Substitutions in a nanobody against a bacterial SRPBCC family protein

The target was a bacterial protein of the SRPBCC family, possibly a single domain of it, and the binder was a 118-residue nanobody.

Target sequence: MATIRSHARVHRNADDVWKVIGDPTRIVQWFPGVTAVTVEDNIRTLTLAAGLPVFEEIVTLDNRMRRFQYRITGPLPVKYHLGTMDVIEDGEPGCLLMYSTEISPDPMAFVLDGVISEGIENLARMLNDHTEDER

Starting nanobody: QVQLVESGGGLVQAGGSLRLSCAASGSTSSILSVGWYRQAPGKQRDFLAVIFVGGNIYYADSVKGRFTISRDNAKNTAYLQMNSLKVEDTAVYYCAAITSNDLTPAYWGQGTQVTVSS

Predicted complex (target, then binder):
């Protein structure tokens, strides 16, 4: 069992940031390698580069806490996976994005660590640079 | 840079077997996984199997129990052993490699045709 955690500061209010993070379909805009996404009920299906599908279950989507949790159900070879994204108010104007993953076996943690870190950096850059649609 | 070449396709009777090969050259030490895919005419490309550098293997439900993926590191070659072939297994078969932590586009072979006759 490994724990991966990344964070980024966003210079926007938490509710506007949550409009992006709390929408499971927006992952295609910021997570590396995702080329398509569908959501039906609590099942999110990603298409990665090379056409590899990834199936996920939405575990938590809580607008009050601004927490989104999901788990990979396949075909990536995880024994356990829980991804958690939190949006936390952090002064004015700002919030802290936390992206943590509990994962086993350890080799899968090494595979995912780099893409998760790049994903949070892309997301923070996207949110910090976005000016027109958020007015 | 990674180059992938598939071989071993051809015509086989239903119930028969075929072994596909995916030979890798170039920067092969950067490969994280090798996967097999297929595409029938007019259909989307389907994932079949993947082997990761650590030896972990995953199969799509449609081929589990009939297909076996393996790797020979000395030859930089992955294999797909296909048993109990059915007419619906007729497709062009591709191998692909993932070589980055961000799961960006992998390198693809040119494909090898497999035709299963009744």
């Amino acid at each position: 069992m490994a724990t991966i955690r990344s964070h980024a500061r966003v210079h926007r209010n938490a509710d506007d940031v949550w409009k992006v993070i709390g929408d499971p379909t927006r992952i295609v805009q910021w997570f590396p390698g995702v080329t398509a996404v569908t959501v039906e009920d609590n099942i999110r299906t990603l298409t990665l580069a090379a056409g590899l599908p990834v199936f996920e279950e939405i575990v938590t989507l809580d607008n009050r806490m601004r927490r989104f949790q999901y788990r990979i159900t396949g075909p990536l070879p995880v024994k356990y996976h829980l991804g958690t994204m939190d949006v936390i108010e952090d002064g004015e104007p700002g919030c802290l994005l936390m992206y943590s993953t509990e994962i086993s076996p350890d080799p899968m943690a090494f595979v995912l660590d780099g893409v998760i870190s790049e994903g949070i950096e892309n997301l923070a850059r996207m949110l910090n640079d976005h000016t027109e649609d958020e007015r | 840079q990674v180059q992938l070449v598939e071989s071993g396709g051809g015509l086989v009777q239903a119930g028969g077997s075929l072994r596909l090969s995916c030979a890798a050259s170039g920067s092969t030490s950067s490969i994280l996984s090798v996967g097999w895919y297929r595409q029938a005419p007019g259909k989307q490309r389907d994932f079949l199997a993947v082997i990761f550098v650590g030896g972990n293997i995953y199969y799509a439900d449609s081929v589990k129990g009939r297909f076996t993926i393996s790797r020979d590191n000395a030859k930089n070659t992955a294999y797909l052993q296909m048993n109990s072939l059915k007419v619906e297994d007729t497709a062009v078969y591709y191998c692909a490699a993932i070589t980055s932590n961000d799961l960006t586009p992998a390198y693809w072979g040119q494909g090898t045709q497999v035709t299963v006759s009744s």

The site on the target was largely nonpolar. It comprised strand residues Ala49, Gly51, Leu52, Pro53 and Phe55, loop residues Pro32, Gly33, Ala50, Pro75, Leu76 and Pro77, and helix residues Val111, Leu112 and Val115. Numbering ran sequentially along each chain, not by an antibody scheme.

All structures and binding effects here came from computation, not experiment. Each variant was built from, and compared with, the best design so far, called the reference.

The first variant combined Y58P in CDR2 with D102N and L103D in CDR3. The starting nanobody could not be placed reliably on the target, so its residues had no known partners. Against the target, this variant was predicted to perform worse than the reference. Its placement was also uncertain, leaving no contacts to explain the result.

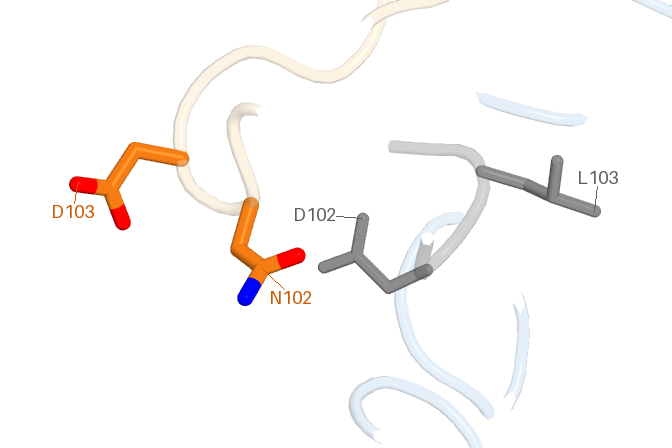
L103D and D102N, with the old binder overlaid on the new pose, old side chains gray, new ones orange, and no target residue (blue elsewhere) near enough to draw. In every panel, a dashed line is a polar contact in that particular model; the description keeps to bonds found in a majority of the models.

Next, N56L made a CDR2 position nonpolar, while N101S and L103S put small polar side chains in CDR3. When introduced into this binder, they impaired predicted binding. No dependable pose emerged, so the cause stayed unknown.

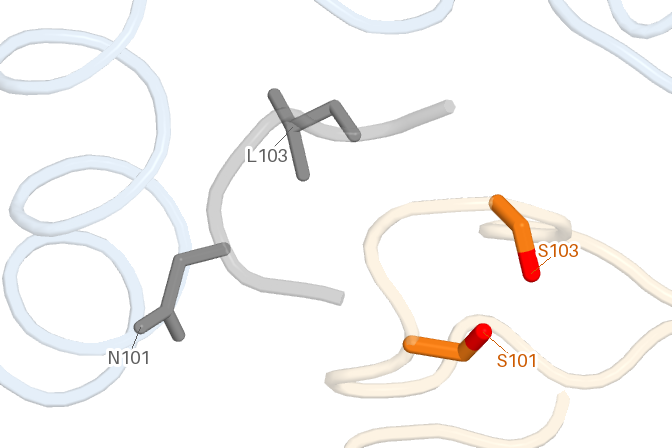
L103S and N101S, with the old binder overlaid on the new pose and no target residue in range.

N56D and Y58P added a negative charge to CDR2 and removed an aromatic ring. The pair appeared to impair modelled binding, and the binder's position remained unresolved. Proline can disrupt a strand by removing a backbone hydrogen bond donor, though nothing here confirmed that.

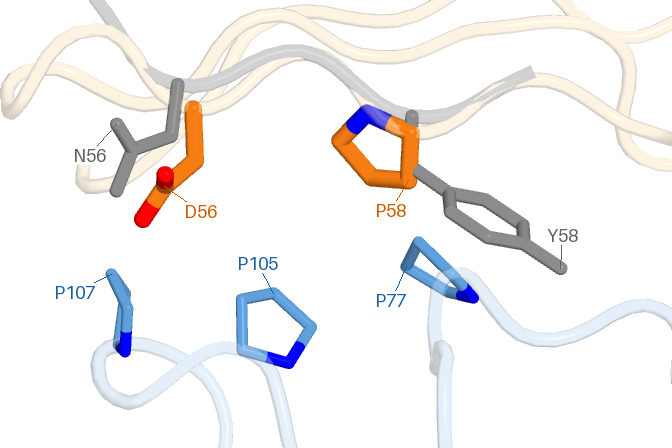
N56D and Y58P near target Pro77, Pro105 and Pro107, with the old binder overlaid on the new pose.

N56V and L103H made CDR2 less polar and CDR3 more polar. Against the target, the variant was computed to perform worse than the reference. Neither new side chain could be assigned a partner.

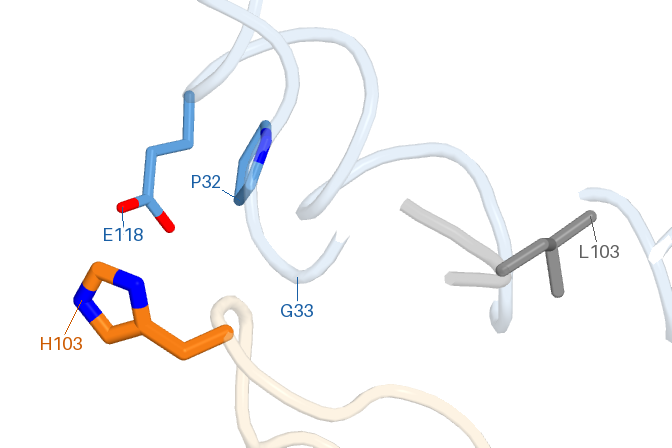
L103H near target Pro32, Gly33 and Glu118, with the old binder overlaid on the new pose.

N56H and Y58F were milder CDR2 substitutions, keeping one position polar and the other aromatic. In this binder, they weakened predicted binding. The model was too uncertain to show whether the added imidazole or the missing hydroxyl mattered.

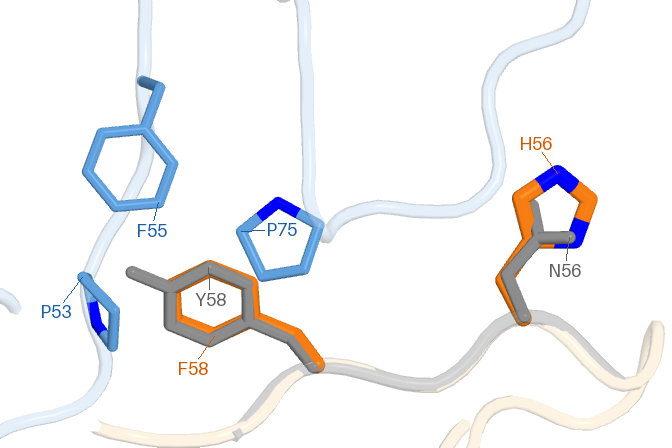
Y58F and N56H near target Pro53, Phe55 and Pro75, with the old binder overlaid on the new pose.

Y58F was then joined by N101L and L103I, making both loops more hydrophobic overall. The combination appeared to impair computed binding and gave no trustworthy pose. Greater hydrophobicity was not enough here, even against a nonpolar site.

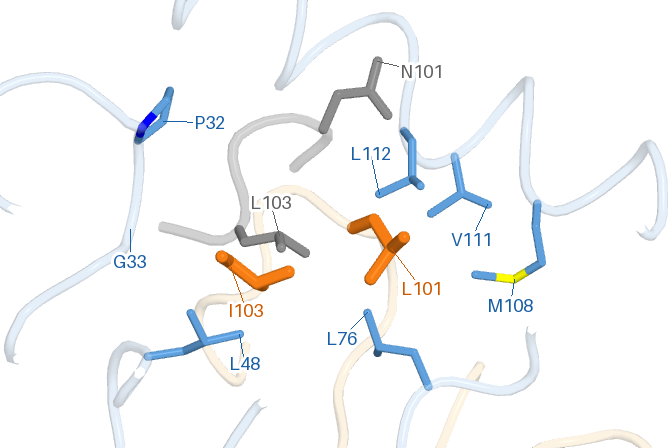
L103I and N101L near target residues including Pro32, Leu76, Val111 and Leu112.

Y58L and N101D replaced a CDR2 ring with an aliphatic side chain and added an acid to CDR3. The variant was predicted to perform worse than the reference, again without interpretable contacts. The starting sequence remained the reference.

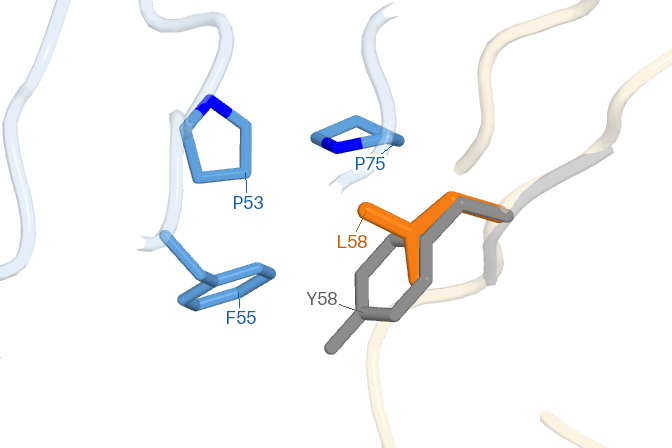
Y58L near target Pro53, Phe55 and Pro75, with the old binder overlaid on the new pose.

G55D in CDR2 and S100K in CDR3 replaced two small residues with charged ones. When introduced into this binder, they improved predicted binding, and both were carried forward. The nanobody now had a credible pose, yet neither Asp55 nor Lys100 touched the target consistently. They may have influenced loop shape, but the contacts did not explain the gain.

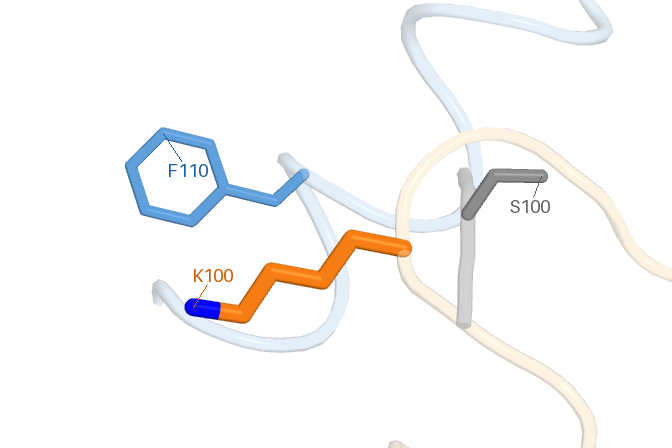
S100K near target Phe110, with the old binder overlaid on the new pose.

The following variant carried V50W, F52S and N101D. In the reference, CDR2's Phe52 rested against target Leu76 and Pro77, its neighbor Val50 grazed target Leu52, and Asn101 in CDR3 brushed target Phe110. The substitutions appeared to impair modelled binding severely, and the pose became unreliable. Serine probably could not cover the surface the ring had covered, and tryptophan may have crowded the interface.

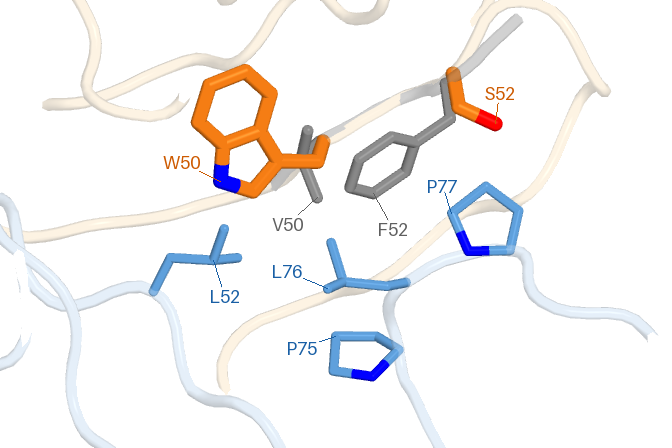
F52S and V50W near target Leu52, Pro75, Leu76 and Pro77, with the variant overlaid on the earlier design's pose.

L32F, F52K and P105K altered a nonpolar contact in each CDR. Binder Leu32 had lain against target Val111, Phe52 against Leu76 and Pro77, and Pro105 against Ala50. The variant was predicted to perform far worse than the reference and lost its defined placement. A charge against leucine and proline was a plausible cause, since neither side chain could repay the cost of stripping water from it, but the three effects were inseparable.

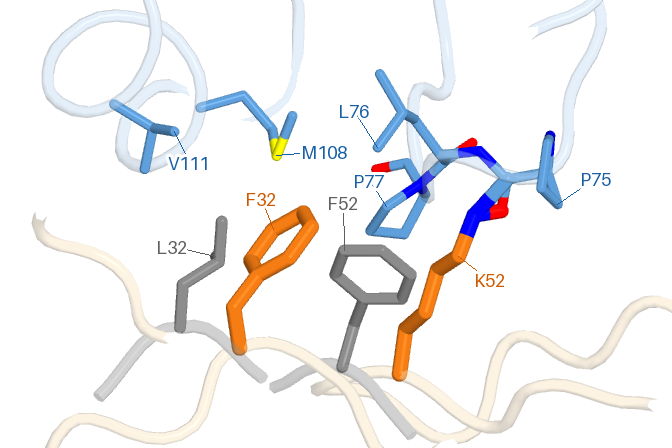
F52K and L32F near target Pro75, Leu76, Pro77, Met108 and Val111.

N101W, D102M and P105I put larger hydrophobic side chains in CDR3. Asn101 and Asp102 had only skimmed target Phe110 and Val115, respectively, while Pro105 met Ala50. In this binder, the three improved computed binding and entered the reference. Trp101 still only skimmed Phe110, and Met102 and Ile105 had no lasting partners. Elsewhere, framework Tyr37 gained a hydrogen bond to the backbone of target Ala50 and binder Thr104 settled against target Pro32 and Gly33, although framework Phe47 left target Leu52. The benefit therefore seemed indirect, perhaps from a reseated CDR3.

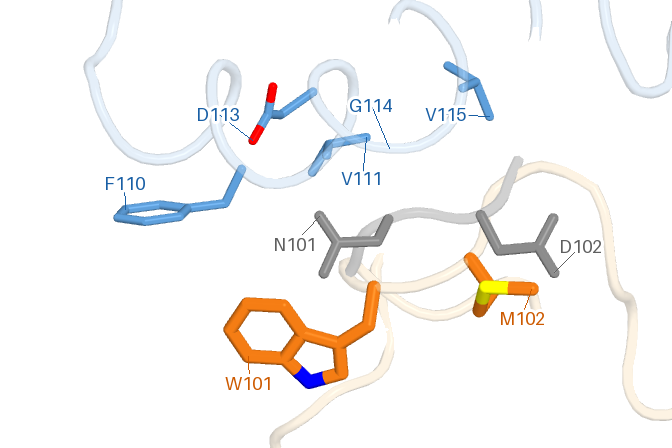
N101W and D102M near target Phe110, Val111, Asp113, Gly114 and Val115.

I31L in CDR1 and I57T in CDR2 changed two residues that had no regular contact with the target. They appeared to impair predicted binding greatly. Neither replacement engaged the target, but the pose shifted. Binder Phe52, Asn56 and Leu103 lost target Leu52, Pro77 and Val111, respectively, while Phe47 regained Leu52 and Trp101 reached Leu76 and Val78. One or both isoleucines may have supported the loops that did make contact.

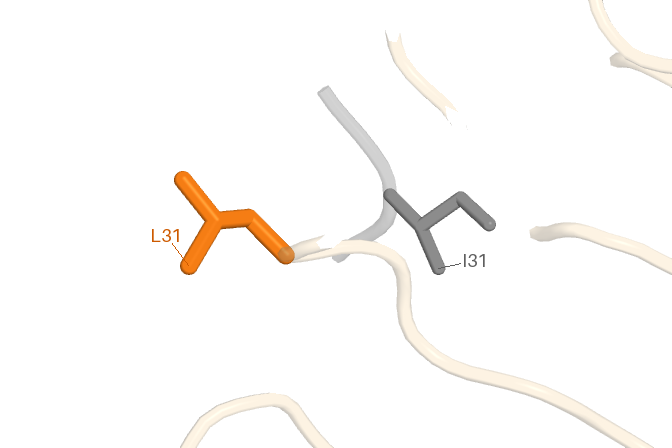
I31L, with the old binder overlaid on the new pose and no target residue near enough to draw.

F52K was next paired with V53Y in CDR2. Phe52 had covered target Leu52, Pro75, Leu76 and Pro77, while Val53 just reached Pro77. Against the target, the variant was modelled to perform far worse than the reference, with no reliable placement. Every variant lacking a ring at binder position 52 had now fared this way, suggesting that the patch needed one, although other substitutions were always present.

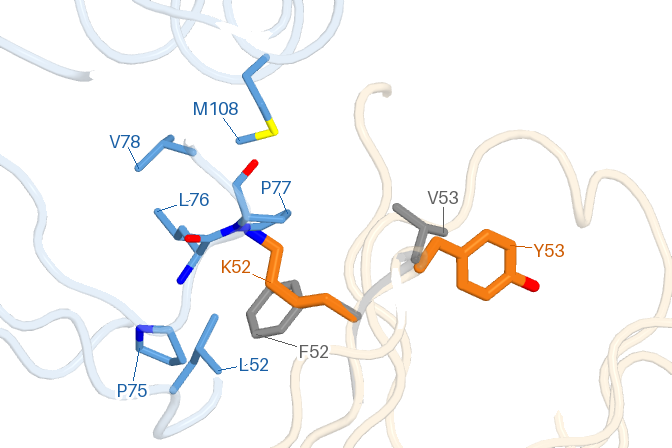
F52K and V53Y near target residues including Leu52, Pro75, Leu76 and Pro77, with the variant overlaid on the earlier design's pose.

N56Y in CDR2 and K100F in CDR3 introduced two aromatic rings. Asn56 had sat against target Pro77, and Lys100 by now leaned on target Val111. When introduced into this binder, the pair impaired predicted binding. Tyr56 and Phe100 kept those same partners, so the added bulk found nothing new, and the contacts left the decline unexplained.

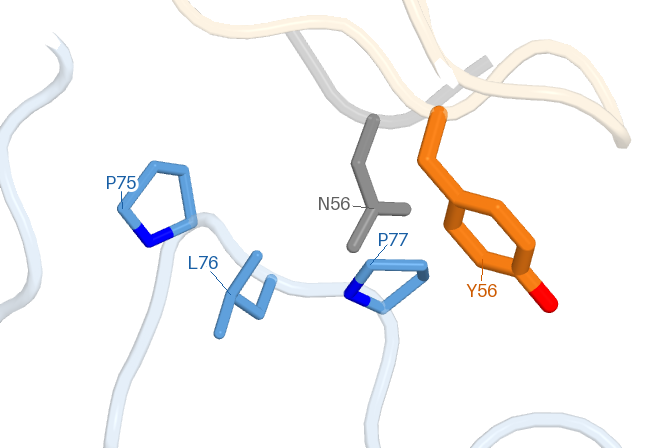
N56Y near target Pro75, Leu76 and Pro77.

W101D and I105K made two hydrophobic CDR3 positions charged. Trp101 had lightly touched target Phe110, and Ile105 had no consistent partner. The pair appeared to improve modelled binding and was retained. Asp101 stayed clear of the target, while Lys105 grazed target Ala49. Both positions were probably exposed enough to suit charges. Each residue had already appeared in a lower-ranked variant, showing how a combination can hide an acceptable substitution.

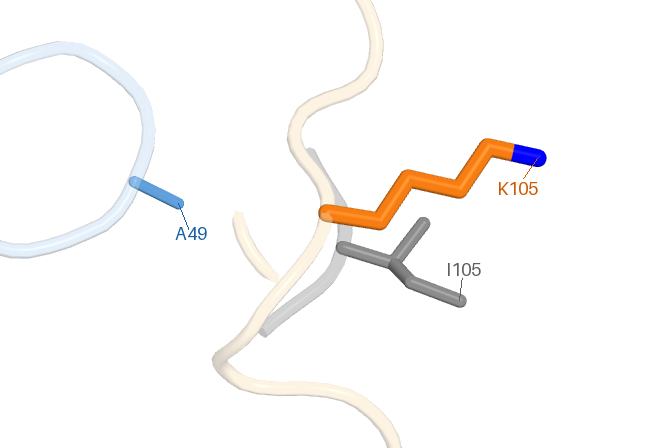
I105K near target Ala49.

F52Y added a hydroxyl to the CDR2 ring that lay on target Leu52, Pro75, Leu76 and Pro77, and M102D restored the original acid at a CDR3 position without a steady partner. The variant was predicted to perform better than the reference and replaced it. Tyr52 kept Pro75, Leu76 and Pro77 but not Leu52, which binder Phe47 picked up, and binder Ile98 gained target Ala49. Asp102 had no regular contact. Keeping the ring likely preserved the fit over the loop, though neither substitution could be credited alone.

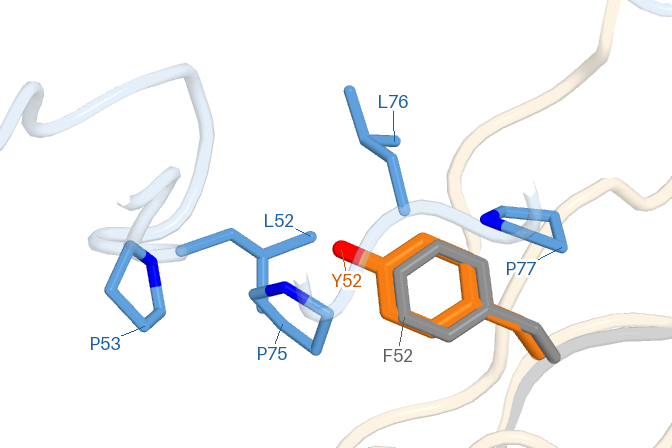
F52Y near target Leu52, Pro53, Pro75, Leu76 and Pro77.

L32V shortened a CDR1 side chain that brushed target Leu76, Pro77 and Val111, while L103F enlarged a CDR3 side chain seated on target Val111 and Val115. Together they sharply impaired computed binding. Val32 no longer engaged the target, and although Phe103 kept both valines, binder Ile98 lost target Ala49 and Leu52, and Lys100 lost Val111. The larger ring may have pushed CDR3 outward, or the shorter valine may have withdrawn support from it.

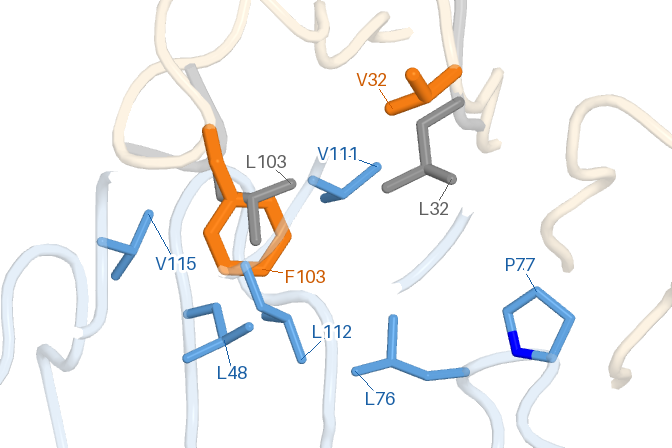
L103F and L32V near target residues including Leu76, Pro77, Val111, Leu112 and Val115.

The best design overall was thus the reference established by F52Y and M102D. It differed from the start by F52Y, G55D, S100K, N101D and P105K, and was predicted to bind far better, with a confidently modelled interface.

Final nanobody: QVQLVESGGGLVQAGGSLRLSCAASGSTSSILSVGWYRQAPGKQRDFLAVIYVGDNIYYADSVKGRFTISRDNAKNTAYLQMNSLKVEDTAVYYCAAITKDDLTKAYWGQGTQVTVSS

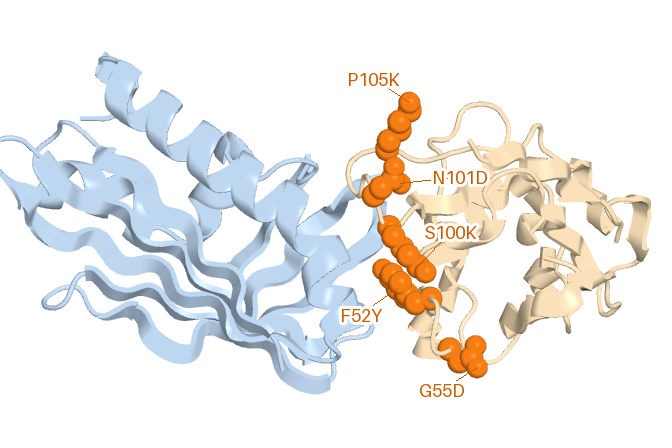
The whole final complex, with the target pale blue, the binder pale orange, and side chains that differ from the start as orange spheres.

For this target, the predictions favored a mostly nonpolar binding face with two hydrogen bonds to the target backbone. In CDR2, that meant an aromatic ring at position 52 over target Pro75, Leu76 and Pro77, a compact polar Asn56 bonded to the backbone of Pro75, Tyr58 across Pro53, Phe55 and Pro75, and Val50 against Leu52. In CDR3, aliphatic Ile98 met target Ala49 and Leu52, Leu103 covered Val111 and Val115, Lys100 leaned on Val111, and the small Thr104 fitted against Pro32 and Gly33. Framework aromatics, never varied, completed the interface: Tyr37 bonded to the backbone of target Ala50, Trp108 rested on that same alanine, and Phe47 lay on Leu52 and Pro53.

The predictions also favored charged residues at the peripheral binder positions 55, 101, 102 and 105. They disfavored variants that removed the ring at 52, enlarged the contacting side chains at 50, 56, 100 or 103, replaced Leu32 or Tyr58, or changed Ile31 and Ile57 together. Because every variant carried several substitutions, these preferences remained inferences from combinations.